# Mutating a minibinder against dihydroorotate dehydrogenase

Our target was dihydroorotate dehydrogenase from Hyphomicrobiales.

Target sequence: MPTRQGEKPKMELIYKIAPAALWRQAQDRGRFDGSAVDLKDGFIHFSTAAQVEETARLHFAGLPDLVLIAVNATKLGADLRFEASRGGALFPHLYAPLPLDSVASVKRIPRGADGGHDFSGLIDAPAS

Starting binder sequence: QSRPERALNQFIEDLAKYAVEKIKNLSPKEKEETIKEIMKHYIGYSDGLKDIRERFLKKIKELQ

Structure prediction before any mutation:
Amino acid sequence: MPTRQGEKPKMELIYKIAPAALWRQAQDRGRFDGSAVDLKDGFIHFSTAAQVEETARLHFAGLPDLVLIAVNATKLGADLRFEASRGGALFPHLYAPLPLDSVASVKRIPRGADGGHDFSGLIDAPAS
Amino acid sequence: QSRPERALNQFIEDLAKYAVEKIKNLSPKEKEETIKEIMKHYIGYSDGLKDIRERFLKKIKELQ
Repeated sequence: MPTRQGEKPKMELIYKIAPAALWRQAQDRGRFDGSAVDLKDGFIHFSTAAQVEETARLHFAGLPDLVLIAVNATKLGADLRFEASRGGALFPHLYAPLPLDSVASVKRIPRGADGGHDFSGLIDAPAS
Repeated sequence: QSRPERALNQFIEDLAKYAVEKIKNLSPKEKEETIKEIMKHYIGYSDGLKDIRERFLKKIKELQ
């Protein structure tokens, strides 16, 4: 019986991988309109914590200078939908530009010794 | 027309301006390699994105 009245909901984080320069442009503009595929599809593709490493492997392999953008999904309202996509799993899709005040953190994604993207410490609730 | 169409057009123009700046002092071979890396990095090579890659390449020629 772990249900308790008055417990503050935890932030639900969803993740976007983007080139650092594209994100800097979004910061200069005050909003993020999406990457090329997002603009083509008409919604911004995100990943959950469980999905983001596979997203990096499938779509960003070998690419340098990427950032991981953590977004507080509770700030996005009805424009955020979880829809079936790759493999039938539900993925977060945002049918609007991303407001920058919904962003919880932005961190560089380092590349490990094998050249892959190293997500150690980037996805688990960081102390910093 | 629509905000999504304007946003995509602006994305392509901004990326082309960025590419022109990155290639301005490179050899022809290095320009070709750099443009391919920019497309891989910012657009992607799936078949569904081919028209965007072609529009990007056309915009680069127009800005040079």

Every structure here was modeled, and every verdict on binding is a prediction from a computed score of the interface, not a measurement.

## Round 1: G48R

We begin with G48R, whose predicted effect was positive. The glycine, in a binder loop, had made a backbone hydrogen bond to target K40. Arginine instead formed a salt bridge with target D41, so the benefit probably came from reaching a negative charge with a positive side chain. This design became the template, the best so far and the basis for further mutation.

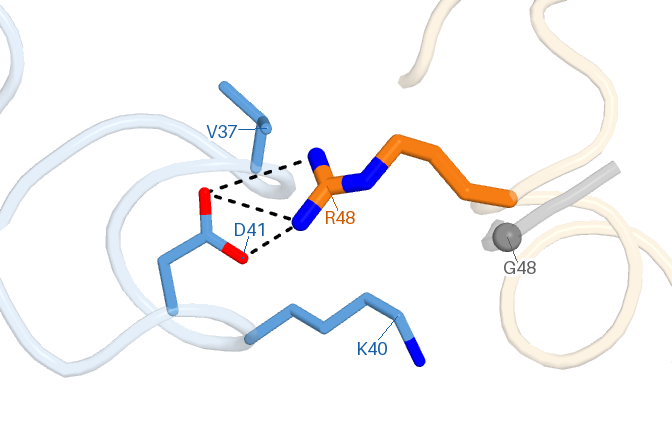
G48R, with the old residue in gray, the new one in orange, and target V37, K40 and D41 in blue. Dashes in these pictures mark polar contacts in a single prediction; the text goes by what most predictions agree on, which may be fewer bonds.

## Round 2: H41Y

H41Y, in the binder's second helix, ranked better. Histidine had rested against target P19 and L63 and hydrogen-bonded to the backbone of P64. Tyrosine lay against target P19 and D65 and bonded to the backbones of A20 and D65. Its longer reach and hydroxyl plausibly suited this site, although binder Y42 lost contact with target P19. The template now carried G48R+H41Y.

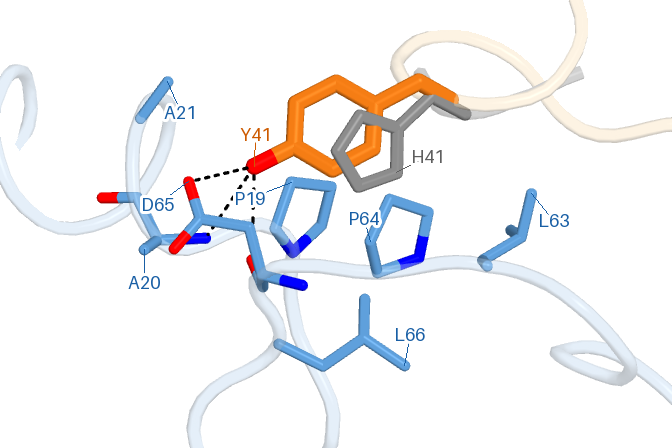
H41Y among target P19, A20, L63, P64 and D65.

## Round 3: R3W

R3W, in the binder's first helix, left the ranking about level. Arginine had sat near target R31, positive beside positive. Tryptophan spread over target D33, Y95, A96 and P97, while binder P4 and A7 gained contacts too. You might have expected a gain, and the contacts did not explain its absence. The template stayed as it was.

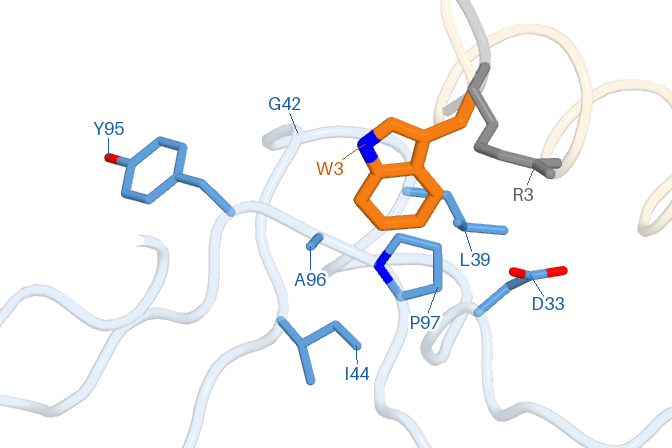
R3W beside target D33, Y95, A96 and P97.

## Round 4: K40M

The predicted effect of K40M was roughly neutral, and it was not kept. Lysine, in the binder's second helix, only grazed target L63, as did methionine. A more hydrophobic side chain apparently had little to bury here. A new hydrogen bond from binder Y45 to the backbone of target L58 brought no evident advantage.

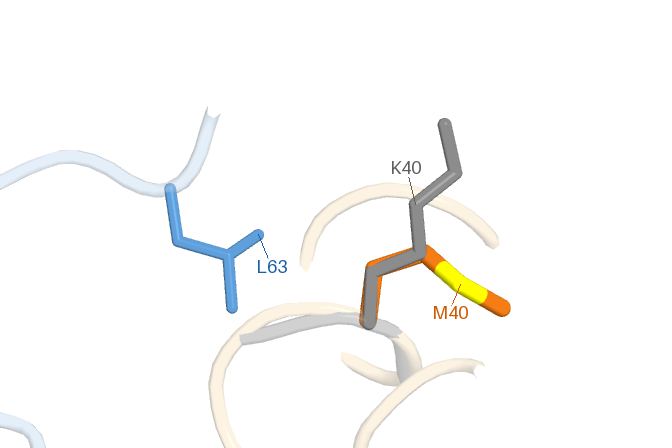
K40M on the binder, next to target L63.

## Round 5: I43T

I43T brought a large predicted loss and was dropped. This second-helix isoleucine made only marginal contact with target A36 in the template, yet the threonine variant could not be placed reliably on the target. Perhaps the smaller, more polar residue disturbed the binder's own packing, but the contacts cannot tell us.

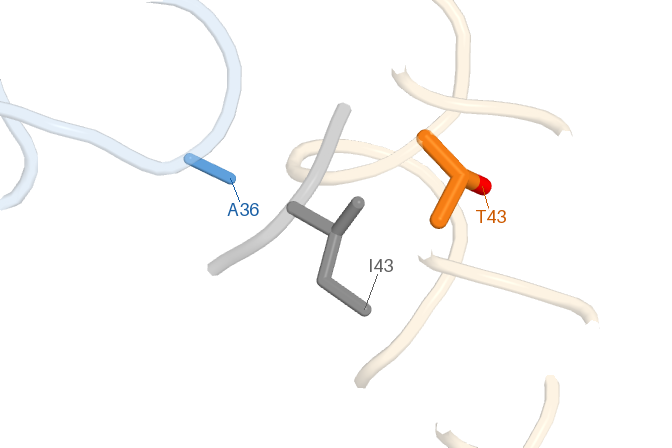
I43T near target A36, with the variant laid onto the template's pose.

## Round 6: L8F

L8F was computed to be strongly unfavorable, so leucine stayed. Both side chains leaned on target L39 from the binder's first helix, but with phenylalanine, binder P4 lost touch with target G42. The bulky ring may have nudged the start of the helix out of place.

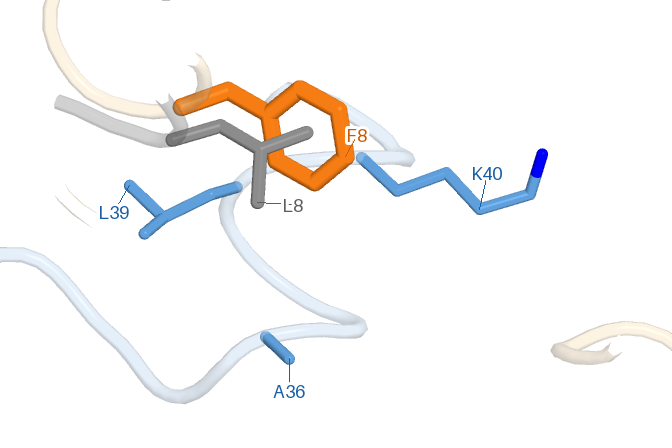
L8F facing target A36, L39 and K40.

## Round 7: Y41E

Back in the second helix, Y41E ranked far worse and was discarded. Glutamate still met target P19, but lacked tyrosine's packing against target D65 and both of its hydrogen bonds to the target backbone. A negative charge near D65 may have added repulsion. Binder R3 gained contact with target P97, which did not compensate.

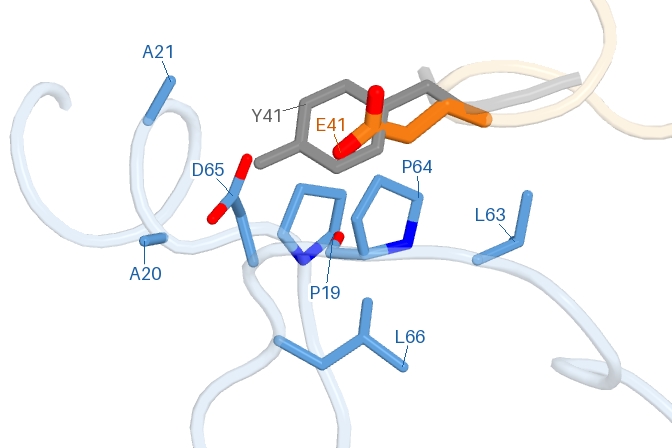
Y41E with target P19, A20, P64 and D65.

## Round 8: L49F

By the score, L49F was markedly inferior. Leucine, in the binder's loop, had nestled against target V37, and phenylalanine did likewise. Binder R3 was even relieved of its proximity to target R31. These contacts offered no clear explanation, though a flat ring may fit less well than a branched chain. The template kept leucine.

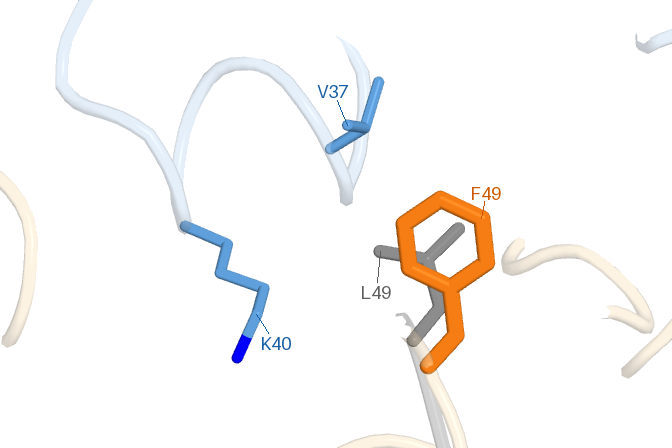
L49F alongside target V37 and K40.

## Round 9: D14N

D14N had a strongly negative predicted effect and was rejected. Aspartate, on the binder's first helix, had formed a salt bridge with target R29. With asparagine, no dependable arrangement of the complex emerged. Because the two residues are nearly the same size, the missing charge was the likeliest cause.

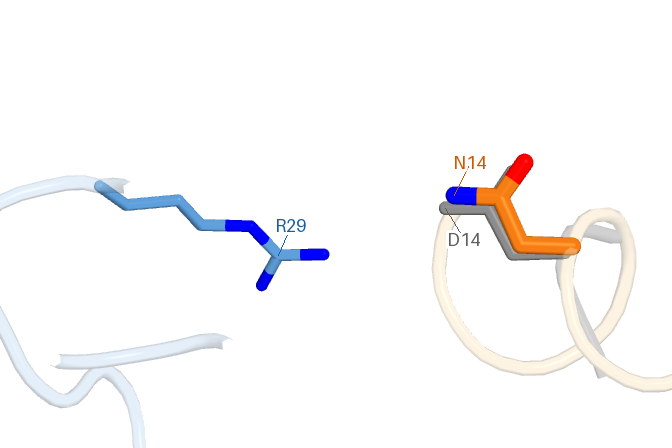
D14N and target R29, with the variant superimposed on the template's pose.

## Round 10: K40F

K40F ranked about even with the template and did not replace it. Like lysine, the aromatic ring merely brushed target L63. Binder Y41 picked up target P64, and binder Y45 packed against target A61, but again additional contacts did not mean a better rank.

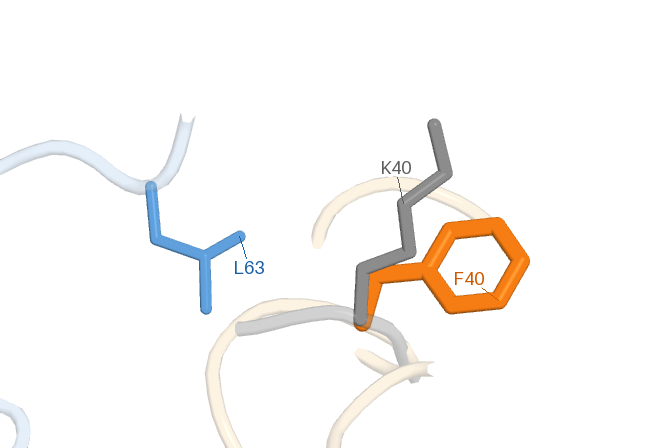
Binder mutation K40F beside target L63.

## Round 11: A7V

A7V produced neither a predicted gain nor a loss, and alanine remained. Valine preserved this first-helix position's contact with target L39 and added target D33. Meanwhile, binder F11 lost its own contact with L39, so the two changes may have offset each other.

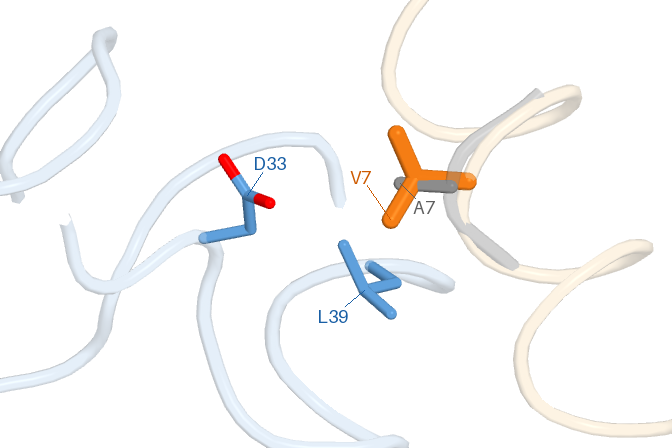
A7V near target D33 and L39.

## Round 12: L8I

With L8I came a large predicted loss, and the template stood. Isoleucine still touched target L39, and binder L49 gained target K40. However, binder P4 lost target G42, and binder Y41 lost its hydrogen bond to target A20. Notice that both replacements at position 8 were hydrophobic and both cost the P4 contact. That suggests leucine's particular shape mattered.

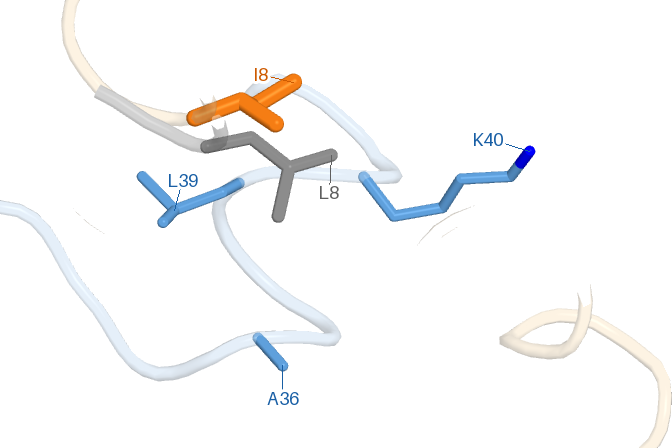
L8I opposite target A36, L39 and K40.

## Round 13: Y45K

Y45K was computed to be about neutral and was not adopted. From the binder's loop, tyrosine had packed against target H59 and hydrogen-bonded to the backbones of H59, F60 and A61. Lysine scarcely reached target A61. That impressive network apparently contributed little overall, for reasons the contacts did not reveal.

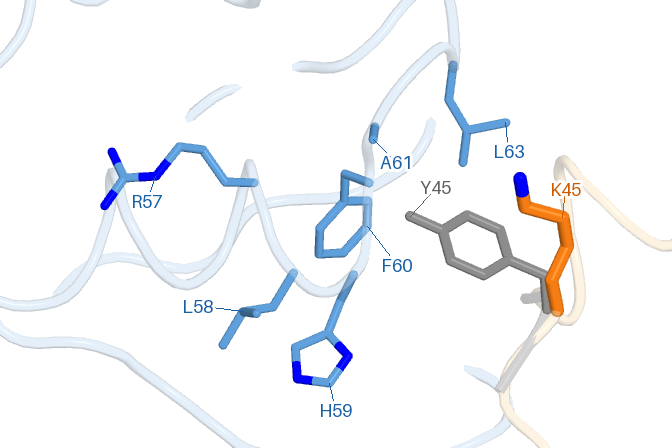
Y45K with target H59, F60 and A61.

## Round 14: R3Y

R3Y made no appreciable difference to the ranking, so arginine stayed. Tyrosine removed the like-charge pairing with target R31, lay against target D33, A96 and P97, and bonded to the D33 backbone. Binder A7 also reached D33. As with tryptophan, covering this patch seemed to offer little.

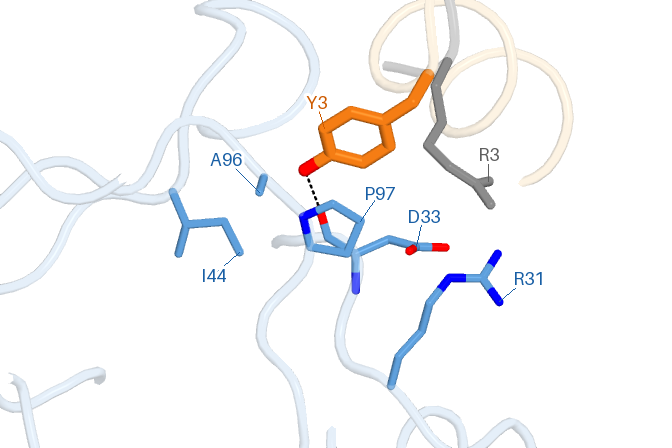
R3Y among target R31, D33, A96 and P97.

## Round 15: A7K

A7K was comparable to the template by the score and was set aside. Lysine retained alanine's contact with target L39 and made a salt bridge with target D33, but it also approached the positive target R31. Attraction and repulsion may have roughly canceled.

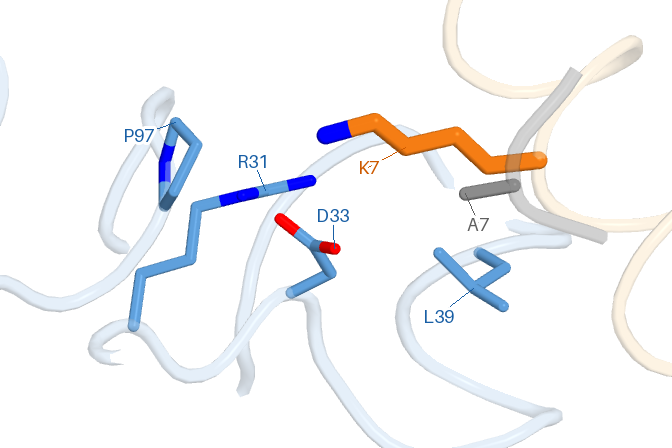
A7K next to target R31, D33 and L39.

## Round 16: F11S

F11S ranked far worse. Phenylalanine, on the binder's first helix, had covered a hydrophobic patch formed by target L22, A36 and L39. Small, polar serine managed only a glancing contact with L39, and the binder shifted on the target. The ring probably served as an anchor, and the template retained it.

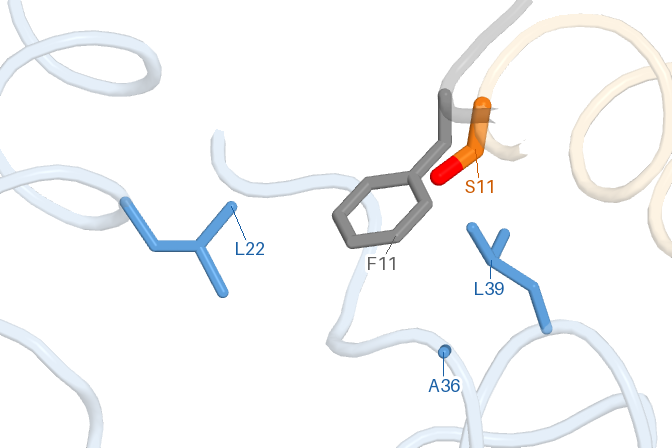
F11S facing target L22, A36 and L39.

## Round 17: K40E

K40E had essentially no predicted effect and was not carried forward. Glutamate, like lysine, only skimmed target L63, while binder Y41 gained contact with target A21. Positive, negative and hydrophobic side chains had now fared alike at binder position 40, as we would expect at the edge of an interface.

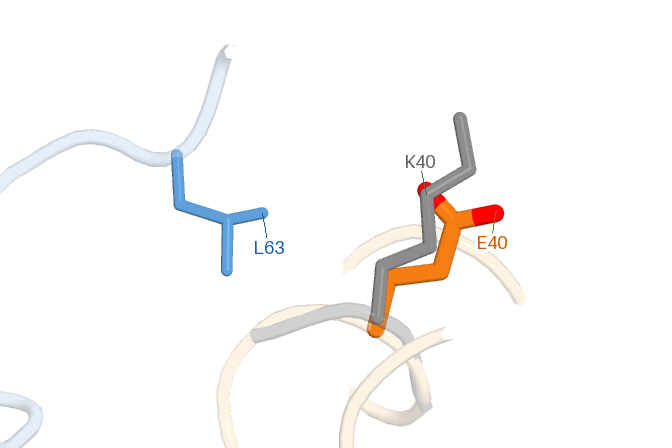
K40E on the binder, shown with target L63.

## Round 18: D51P

For D51P, the ranking held roughly steady, leaving the template unchanged. Aspartate, in the binder's third helix, had formed a salt bridge with target K40. Proline found no consistent partner, and binder R48 now sat near that positive lysine. This bridge therefore seemed dispensable, in contrast to the one made by binder D14.

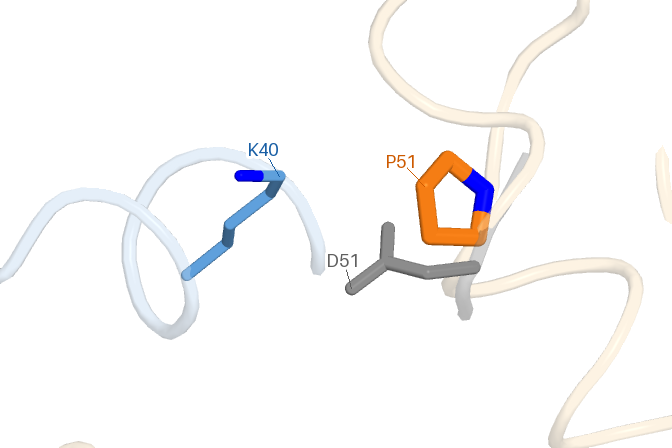
D51P beside target K40.

## Round 19: R48K

R48K came out about equal by the score, and arginine was retained. Lysine preserved the salt bridge with target D41 and also lay against target V37 and K40. A long, positively charged side chain appeared to be what counted at this loop position.

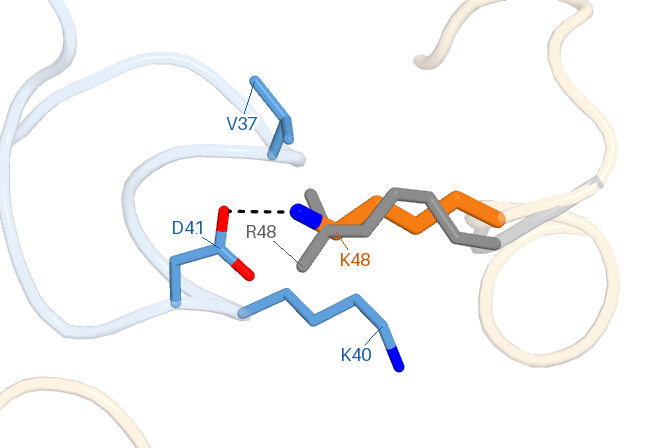
R48K with target V37, K40 and D41.

## What this target wants from a binder

The best design carried G48R+H41Y and ranked far better than the starting binder, with a confidently predicted interface.

Final sequence: QSRPERALNQFIEDLAKYAVEKIKNLSPKEKEETIKEIMKYYIGYSDRLKDIRERFLKKIKELQ

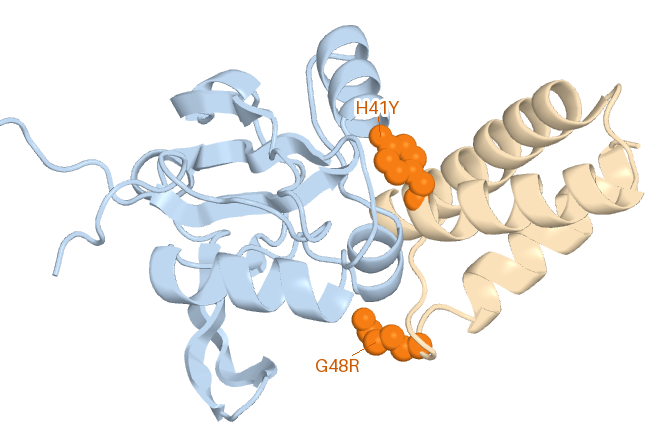
The whole final complex, with the target in pale blue, the binder in pale orange, and the changed side chains, binder Y41 and R48, as orange spheres.

So what should you take away? The predictions favored closely fitted hydrophobic contacts: binder F11 over target L22, A36 and L39, binder L8 against target L39, and binder L49 against target V37. Around these, they favored a negative charge at binder position 14 for target R29, arginine or lysine at binder position 48 for target D41, and tyrosine at binder position 41 to meet target P19 and the backbones of A20 and D65. Binder I43 was also worth keeping, despite its marginal contact.

The predictions argued against reshaping either leucine, putting small polar residues at binder position 11 or 43, neutralizing position 14, or placing glutamate at position 41. Binder positions 3, 7, 40, 45 and 51 tolerated the mutations tried without improving. In these models, the fit and charge of a few side chains mattered more than simply touching more of the target.